Student: A target phenylalanine, touched by both helices of the starting minibinder, marks this site on a PadR family transcriptional regulator from Cyanophyceae.

Target: MAISHAILAALLECSCSGYDLSKRFAGSVGFFWHATQQQIYRELSKLEEQGYAIAEVIHQEGRPDKKVLSITETGKDFLRDWIKEPLEVSPLKDELLVKMFAGELVAKATIIKELENHRSQHKITLNTYLAIKNKFFPEPNTLPLIEKYRYLTLQKGISHETEWLSWCENAIAFLQEA

Starting binder: NRRRRRRRRIRREMERLREIKEFLKMMLLLIIIMLNSSDLSPKERKDLIEEIIDIMDEIDDVEEQIGELEEMEKAQ

In silico complex, binder last:
Amino acid sequence: MAISHAILAALLECSCSGYDLSKRFAGSVGFFWHATQQQIYRELSKLEEQGYAIAEVIHQEGRPDKKVLSITETGKDFLRDWIKEPLEVSPLKDELLVKMFAGELVAKATIIKELENHRSQHKITLNTYLAIKNKFFPEPNTLPLIEKYRYLTLQKGISHETEWLSWCENAIAFLQEA
Amino acid sequence: NRRRRRRRRIRREMERLREIKEFLKMMLLLIIIMLNSSDLSPKERKDLIEEIIDIMDEIDDVEEQIGELEEMEKAQ
């Protein structure tokens, strides 16, 4: 069910080639839903069968036929109803915190090294998000509402990674002073 | 005429490239949602970050092609 919502959300913004959309969407979405490309293709077919998406086959001279997918008005209604459903706050799960809670069982240097590894990973992710912000959202306060929603998705990620870096740096400094 | 047909082809190709760019931008945002919403292994997380970098490079290539076509259209 959640994978169908992501597919329909992507189709809101563009009618995409079935080949290009399926290939890139399956690769990226497969990590999120632990799904194969075959499972992604089945979900696309199911959305078409349900009337939430519609496909058009376009003949191209000297190329394979192109399948273009679009969201339907019924698909928009389905997505609209889902958006209106209240959502509870997701639980926080973090194995690093459990390791730290039991950290007396190992040398302090082991915990600090793990924190340094996390800091490095979060810094790479943050710099990647900032590159996207600088390219597409340099003046977010001036954006039309639809782009503000897109920006909020990115901004949430930037805030998350920034807080992780701050926490890692403070924790390392705190432990090194001990 | 020949000049009008060439200009129409250039504009059609530019429109196609702009659609690809918008699709790639949407893919970036979906990957960011996945990075912030899933239980991901370290390998999966690394692969998604690398995919963002690849998509950003692809967008740069598309923008360069649009710029070249814009210069061709102005030369008419």

Tutor: That is the target's Phe136. Every structure and binding effect here comes from a computer prediction, with nothing measured. Each binder mutant is built on and compared with the incumbent, the best design so far.

Student: What does p.Met34Tyr + p.Leu48Ile do?

Tutor: It is predicted to impair binding. Met34 rests on the target's Phe32, whereas tyrosine finds no steady partner. Residue 48 trades the target's Phe31 for Phe32, so either mutation could be responsible.

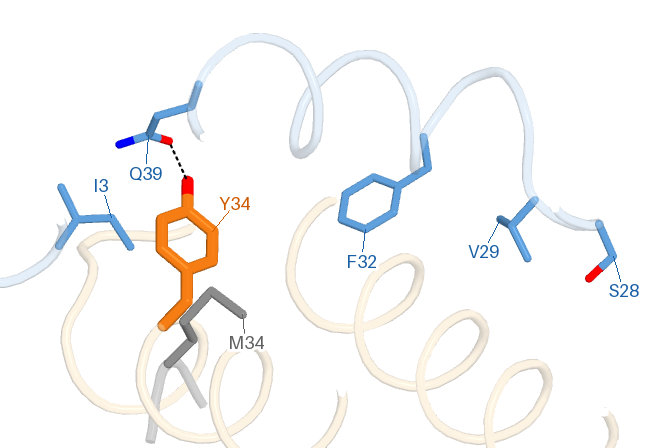
The p.Met34Tyr site, with the old side chain gray, the new one orange, and target residues including Val29 and Phe32 blue. Dashes in these pictures mark polar contacts in a single prediction; a bond that most other predictions lack is treated as absent in the text.

Student: And p.Lys25Arg + p.Ile33Val?

Tutor: Predicted binding is essentially unchanged. Arginine preserves the salt bridge to the target's Glu147, and valine still meets its Thr153.

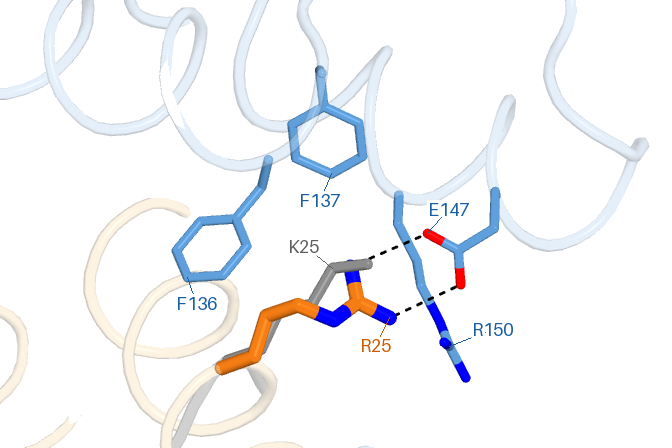
Mutation p.Lys25Arg beside target Phe136, Glu147 and Arg150.

Student: How about p.Leu29Met + p.Ile49Ala?

Tutor: This pair is predicted to impair binding. Methionine keeps leucine's contact with the target's Arg150, but the short alanine hardly reaches its Thr125. Binder Lys25 also loses its salt bridge, which may add to the cost.

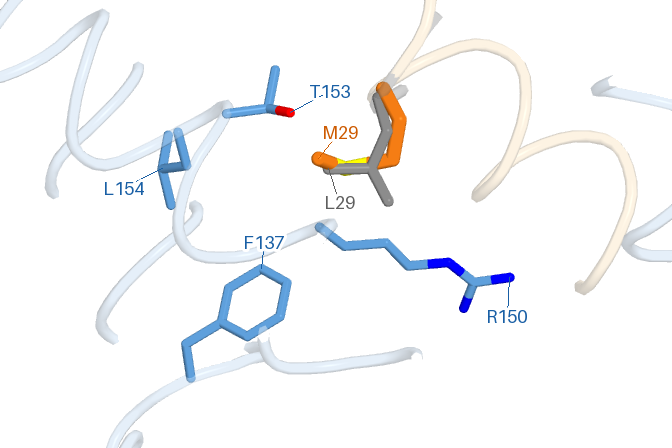
Mutation p.Leu29Met among target Phe137, Arg150 and Leu154.

Student: What happens with p.Lys25Thr + p.Met26Asp + p.Ser37Ile?

Tutor: It is predicted to impair binding severely. Threonine gives up the bridge to target Glu147 and most of the aromatic packing. Asp26 pairs with target Arg150, but methionine's contact with target Ala10 disappears, and residue 37 remains unengaged. The new ion pair apparently cannot repay those losses.

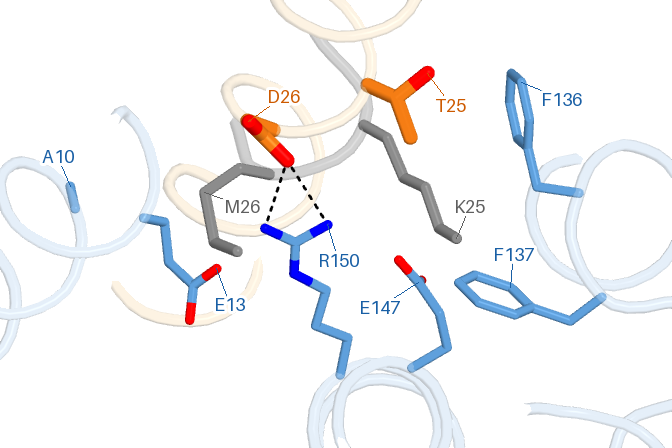
Mutations p.Lys25Thr + p.Met26Asp near target Ala10, Glu147 and Arg150.

Student: And p.Phe23Tyr + p.Asn36Leu + p.Asp39His?

Tutor: The prediction hardly moves. The ring at 23 switches to the target's Cys14 and Phe25, Leu36 settles against its Lys156, Gly157 and His160, and residue 39 stays peripheral.

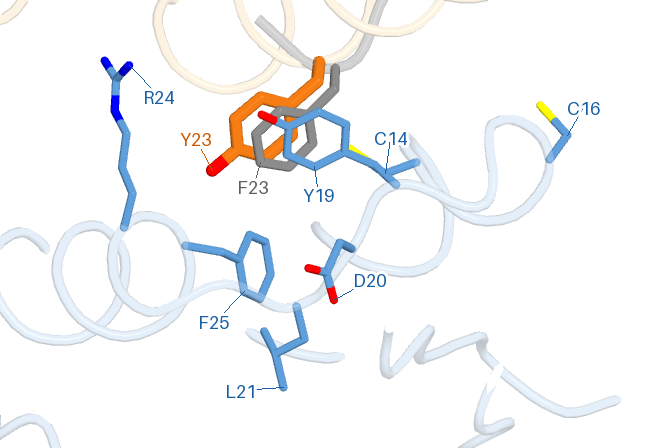
Mutation p.Phe23Tyr with target Cys14, Cys16, Arg24 and Phe25.

Student: What about p.Met34Asp + p.Leu35Tyr + p.Leu48Val + p.Ile55Glu?

Tutor: Together they are predicted to impair binding. Asp34 gains a hydrogen bond to the target's Trp33 backbone, but residues 34, 35 and 48 lose their hold on its Phe32, Tyr129 and Phe31, respectively. Glu55 only grazes the target. Lost hydrophobic packing is the likely cost.

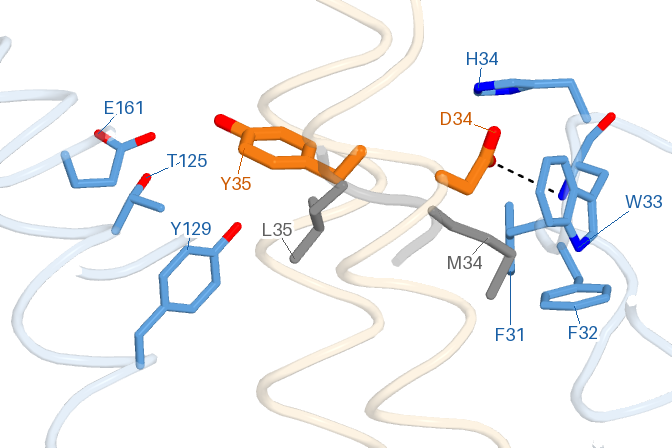
Mutations p.Met34Asp + p.Leu35Tyr near target Phe32, Trp33 and Tyr129.

Student: How does p.Leu24Arg + p.Ser37Gly + p.Ile52Glu fare?

Tutor: This mutant is predicted to impair binding. Residue 52 keeps the target's Thr128 but loses its Ile132, a nonpolar neighbor probably ill suited to a carboxylate. Arg24 and Gly37 have no lasting contacts, though glycine could loosen the helix.

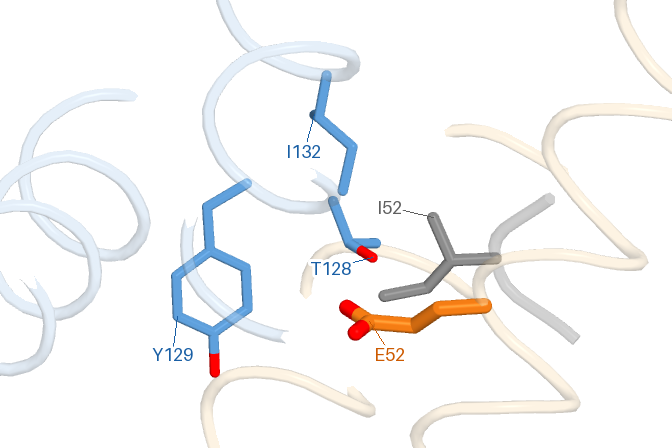
Mutation p.Ile52Glu beside target Thr128, Tyr129 and Ile132.

Student: And p.Phe23Leu + p.Glu63Ala?

Tutor: These are predicted to impair binding. Leucine reaches the target's Phe25 but releases its Cys16 and Leu21, while alanine removes a salt bridge to its Lys135. Their effects cannot be separated here.

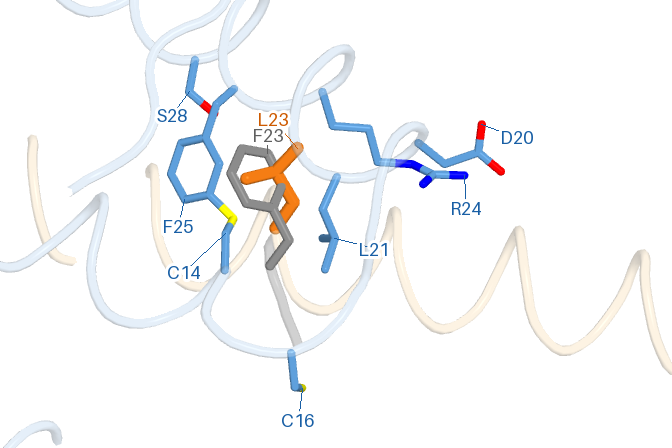
Mutation p.Phe23Leu among target Cys16, Leu21, Arg24 and Phe25.

Student: What does p.Lys21Trp + p.Asn36Gln do?

Tutor: It is predicted to improve binding and becomes the incumbent. Tryptophan lies against the target's Phe136, which lysine only brushes. Glutamine, one carbon longer than asparagine, hydrogen-bonds to the target's Thr153 backbone and contacts its Gly157. Aromatic surface, extra reach or both may help.

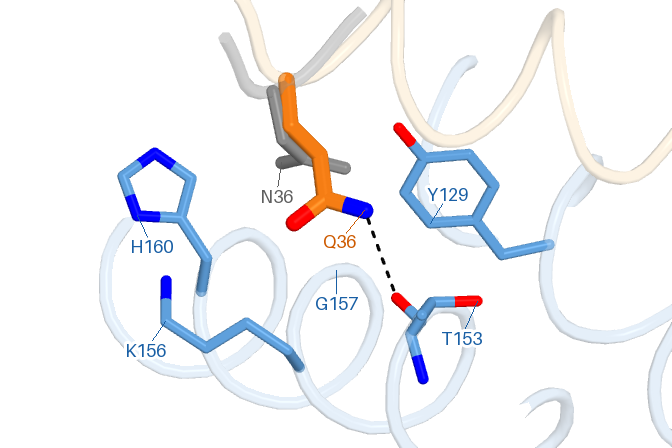
Mutation p.Asn36Gln near target Thr153, Gly157 and His160.

Student: And p.Asp39Arg + p.Arg45Gln + p.Asp47Lys + p.Ile53Tyr?

Tutor: Predicted binding stays level, so the incumbent stands. Gln45 and Tyr53 hydrogen-bond to the target's Thr125 and Thr128, and Lys47 meets its Phe31. Possibly offsetting this, Arg39 approaches the like-charged target Lys93, and binder Ile49 and Met56 lose some packing.

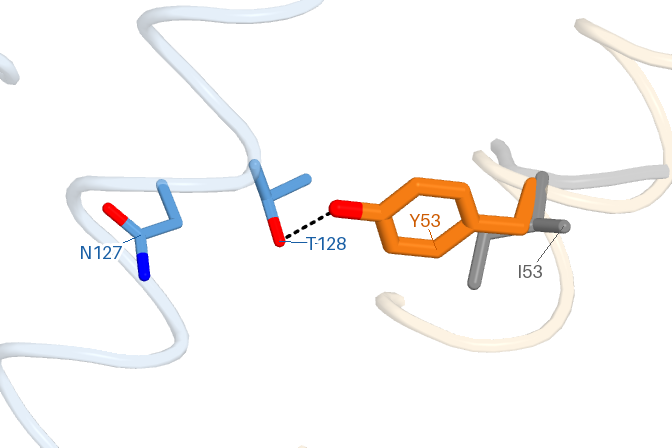
Mutation p.Ile53Tyr beside target Asn127 and Thr128.

Student: How about p.Arg16Asp + p.Lys25Arg + p.Ser38Gly + p.Pro42Gln?

Tutor: The set is predicted to improve binding, and all of it carries forward. Reversing the charge at 16 creates a salt bridge to the target's Arg63, a plausible contributor. Arg25 keeps the bridge to target Glu147, Gly38 has no steady partner, and Gln42 skims target Gln121.

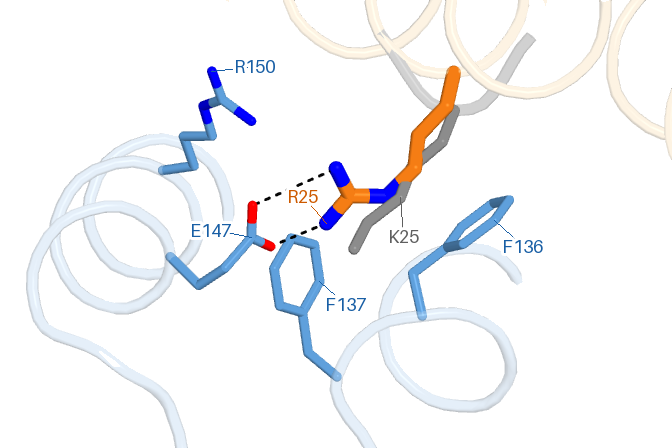
Mutation p.Lys25Arg with target Phe136, Phe137, Glu147 and Arg150.

Student: And p.Ile20His + p.Met56Leu?

Tutor: No real change is predicted. Residue 20 stays unengaged. Leucine retains the target's Ile132 while dropping its Ala131 and Lys135, and binder Phe23 and Leu28 gain contacts that may compensate.

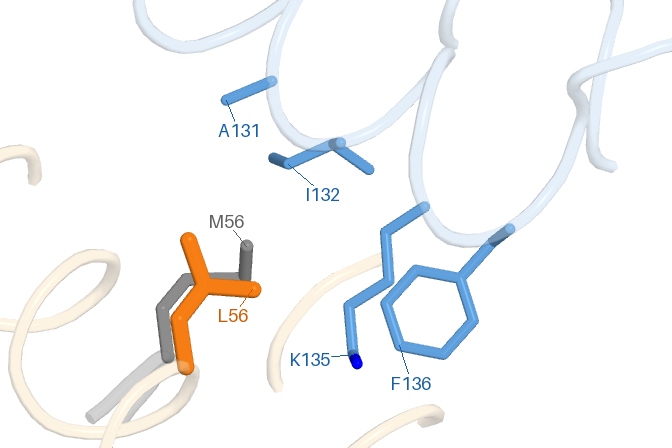
Mutation p.Met56Leu near target Ala131, Ile132 and Lys135.

Student: What comes of p.Ile52Trp + p.Gln65Trp?

Tutor: The pair is predicted to impair binding greatly. Trp52 adds contacts with the target's Ala131 and Ile132, but the binder shifts, and its Phe23, Ile49 and Met56 lose packing. Trp65 finds no partner. The bulky ring at 52 may act as a wedge.

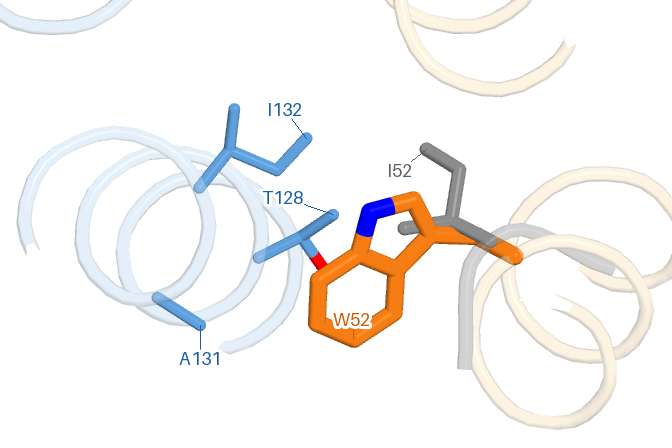
Mutation p.Ile52Trp beside target Thr128, Ala131 and Ile132.

Student: And p.Ile31Val + p.Ile32Val + p.Glu58Leu + p.Glu63Gly?

Tutor: Computed binding is about the same. Val31 scarcely reaches the target, Val32 loses its Ile132 and Leu154, and Gly63 cannot bridge to its Lys135. New packing by Leu58 on target Val29 and Phe32 may balance that.

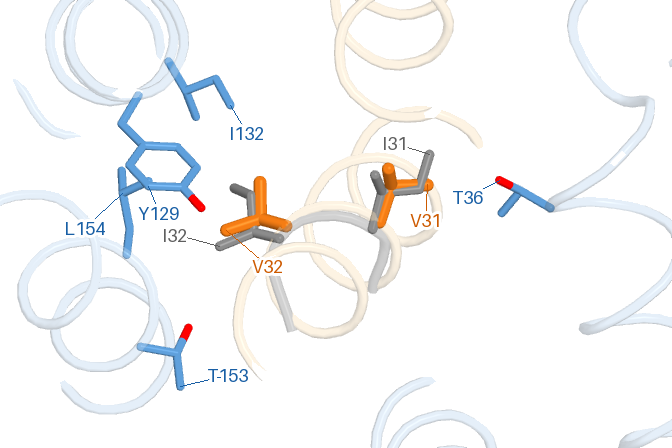
Mutations p.Ile31Val + p.Ile32Val near target Thr36, Tyr129, Ile132 and Leu154.

Student: What about p.Leu30Met + p.Met34Val + p.Ile53Tyr?

Tutor: This combination is predicted to improve binding and replaces the incumbent. Previously idle positions now engage: Met30 meets the target's Ala6 and Val29, Val34 its Val29 and Phe32, and Tyr53 hydrogen-bonds to its Thr128. Tyr53 also appears in a neutral mutant, so the hydrophobic pair may matter more, though nothing isolates it.

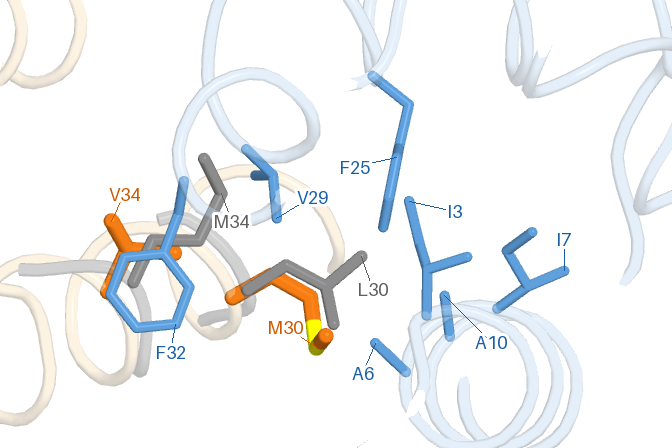
Mutations p.Leu30Met + p.Met34Val among target Ala6, Val29 and Phe32.

Student: And p.Arg25Phe + p.Ile32Val + p.Glu44Ser + p.Met56Arg?

Tutor: They are predicted to impair binding. Phenylalanine touches the target's Phe136 and Phe137 but forfeits bridges to its Glu13 and Glu147. Arg56 loses methionine's packing, perhaps repelled by target Lys135. Val32 exchanges target Ile132 for Tyr129, and residue 44 stays marginal.

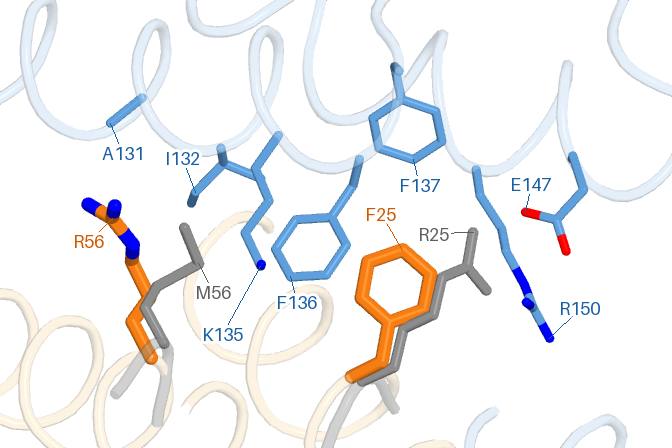
Mutations p.Arg25Phe + p.Met56Arg near target Ile132, Lys135, Phe136 and Glu147.

Student: Which design is best overall?

Tutor: The incumbent, carrying p.Arg16Asp + p.Lys21Trp + p.Lys25Arg + p.Leu30Met + p.Met34Val + p.Asn36Gln + p.Ser38Gly + p.Pro42Gln + p.Ile53Tyr. Together these are predicted to improve binding greatly over the start, with a confidently modelled interface.

Final binder: NRRRRRRRRIRREMEDLREIWEFLRMMLLMIIIVLQSGDLSQKERKDLIEEIYDIMDEIDDVEEQIGELEEMEKAQ

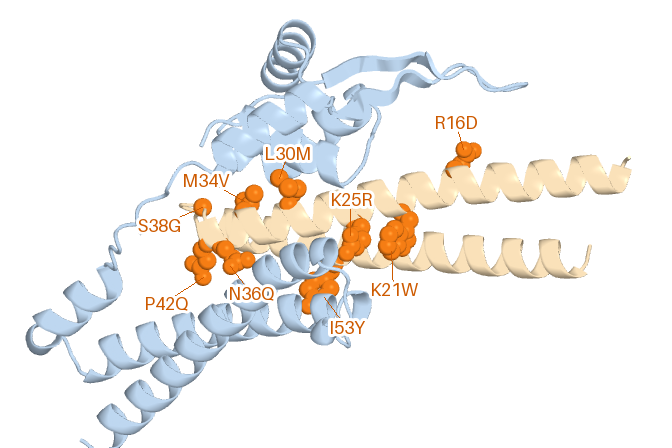
The final complex, with the target pale blue, the binder pale orange, and side chains that differ from the start as orange spheres.

Student: So what does this target want from a binder?

Tutor: The predictions favor a hydrophobic center. Binder Phe23, Met26, Met27, Met30, Val34 and Leu48 cover the target's N-terminal region. Binder Trp21, Leu28 and Ile59 gather around target Phe136, while Ile32, Ile52 and Met56 meet target Ile132.

Around that center, they favor matched polar groups: an acid at 16 for the target's Arg63, a base at 25 for its Glu147 and Glu13, glutamine at 36 for its backbone at Thr153, and tyrosine at 53 for its Thr128.

They disfavor mutants that put charges at packing positions 26, 34, 52 or 56, remove the positive charge at 25, shrink 23 or 49, or place large rings at 34 or 52. Because the mutations come in groups, each of these preferences remains an inference.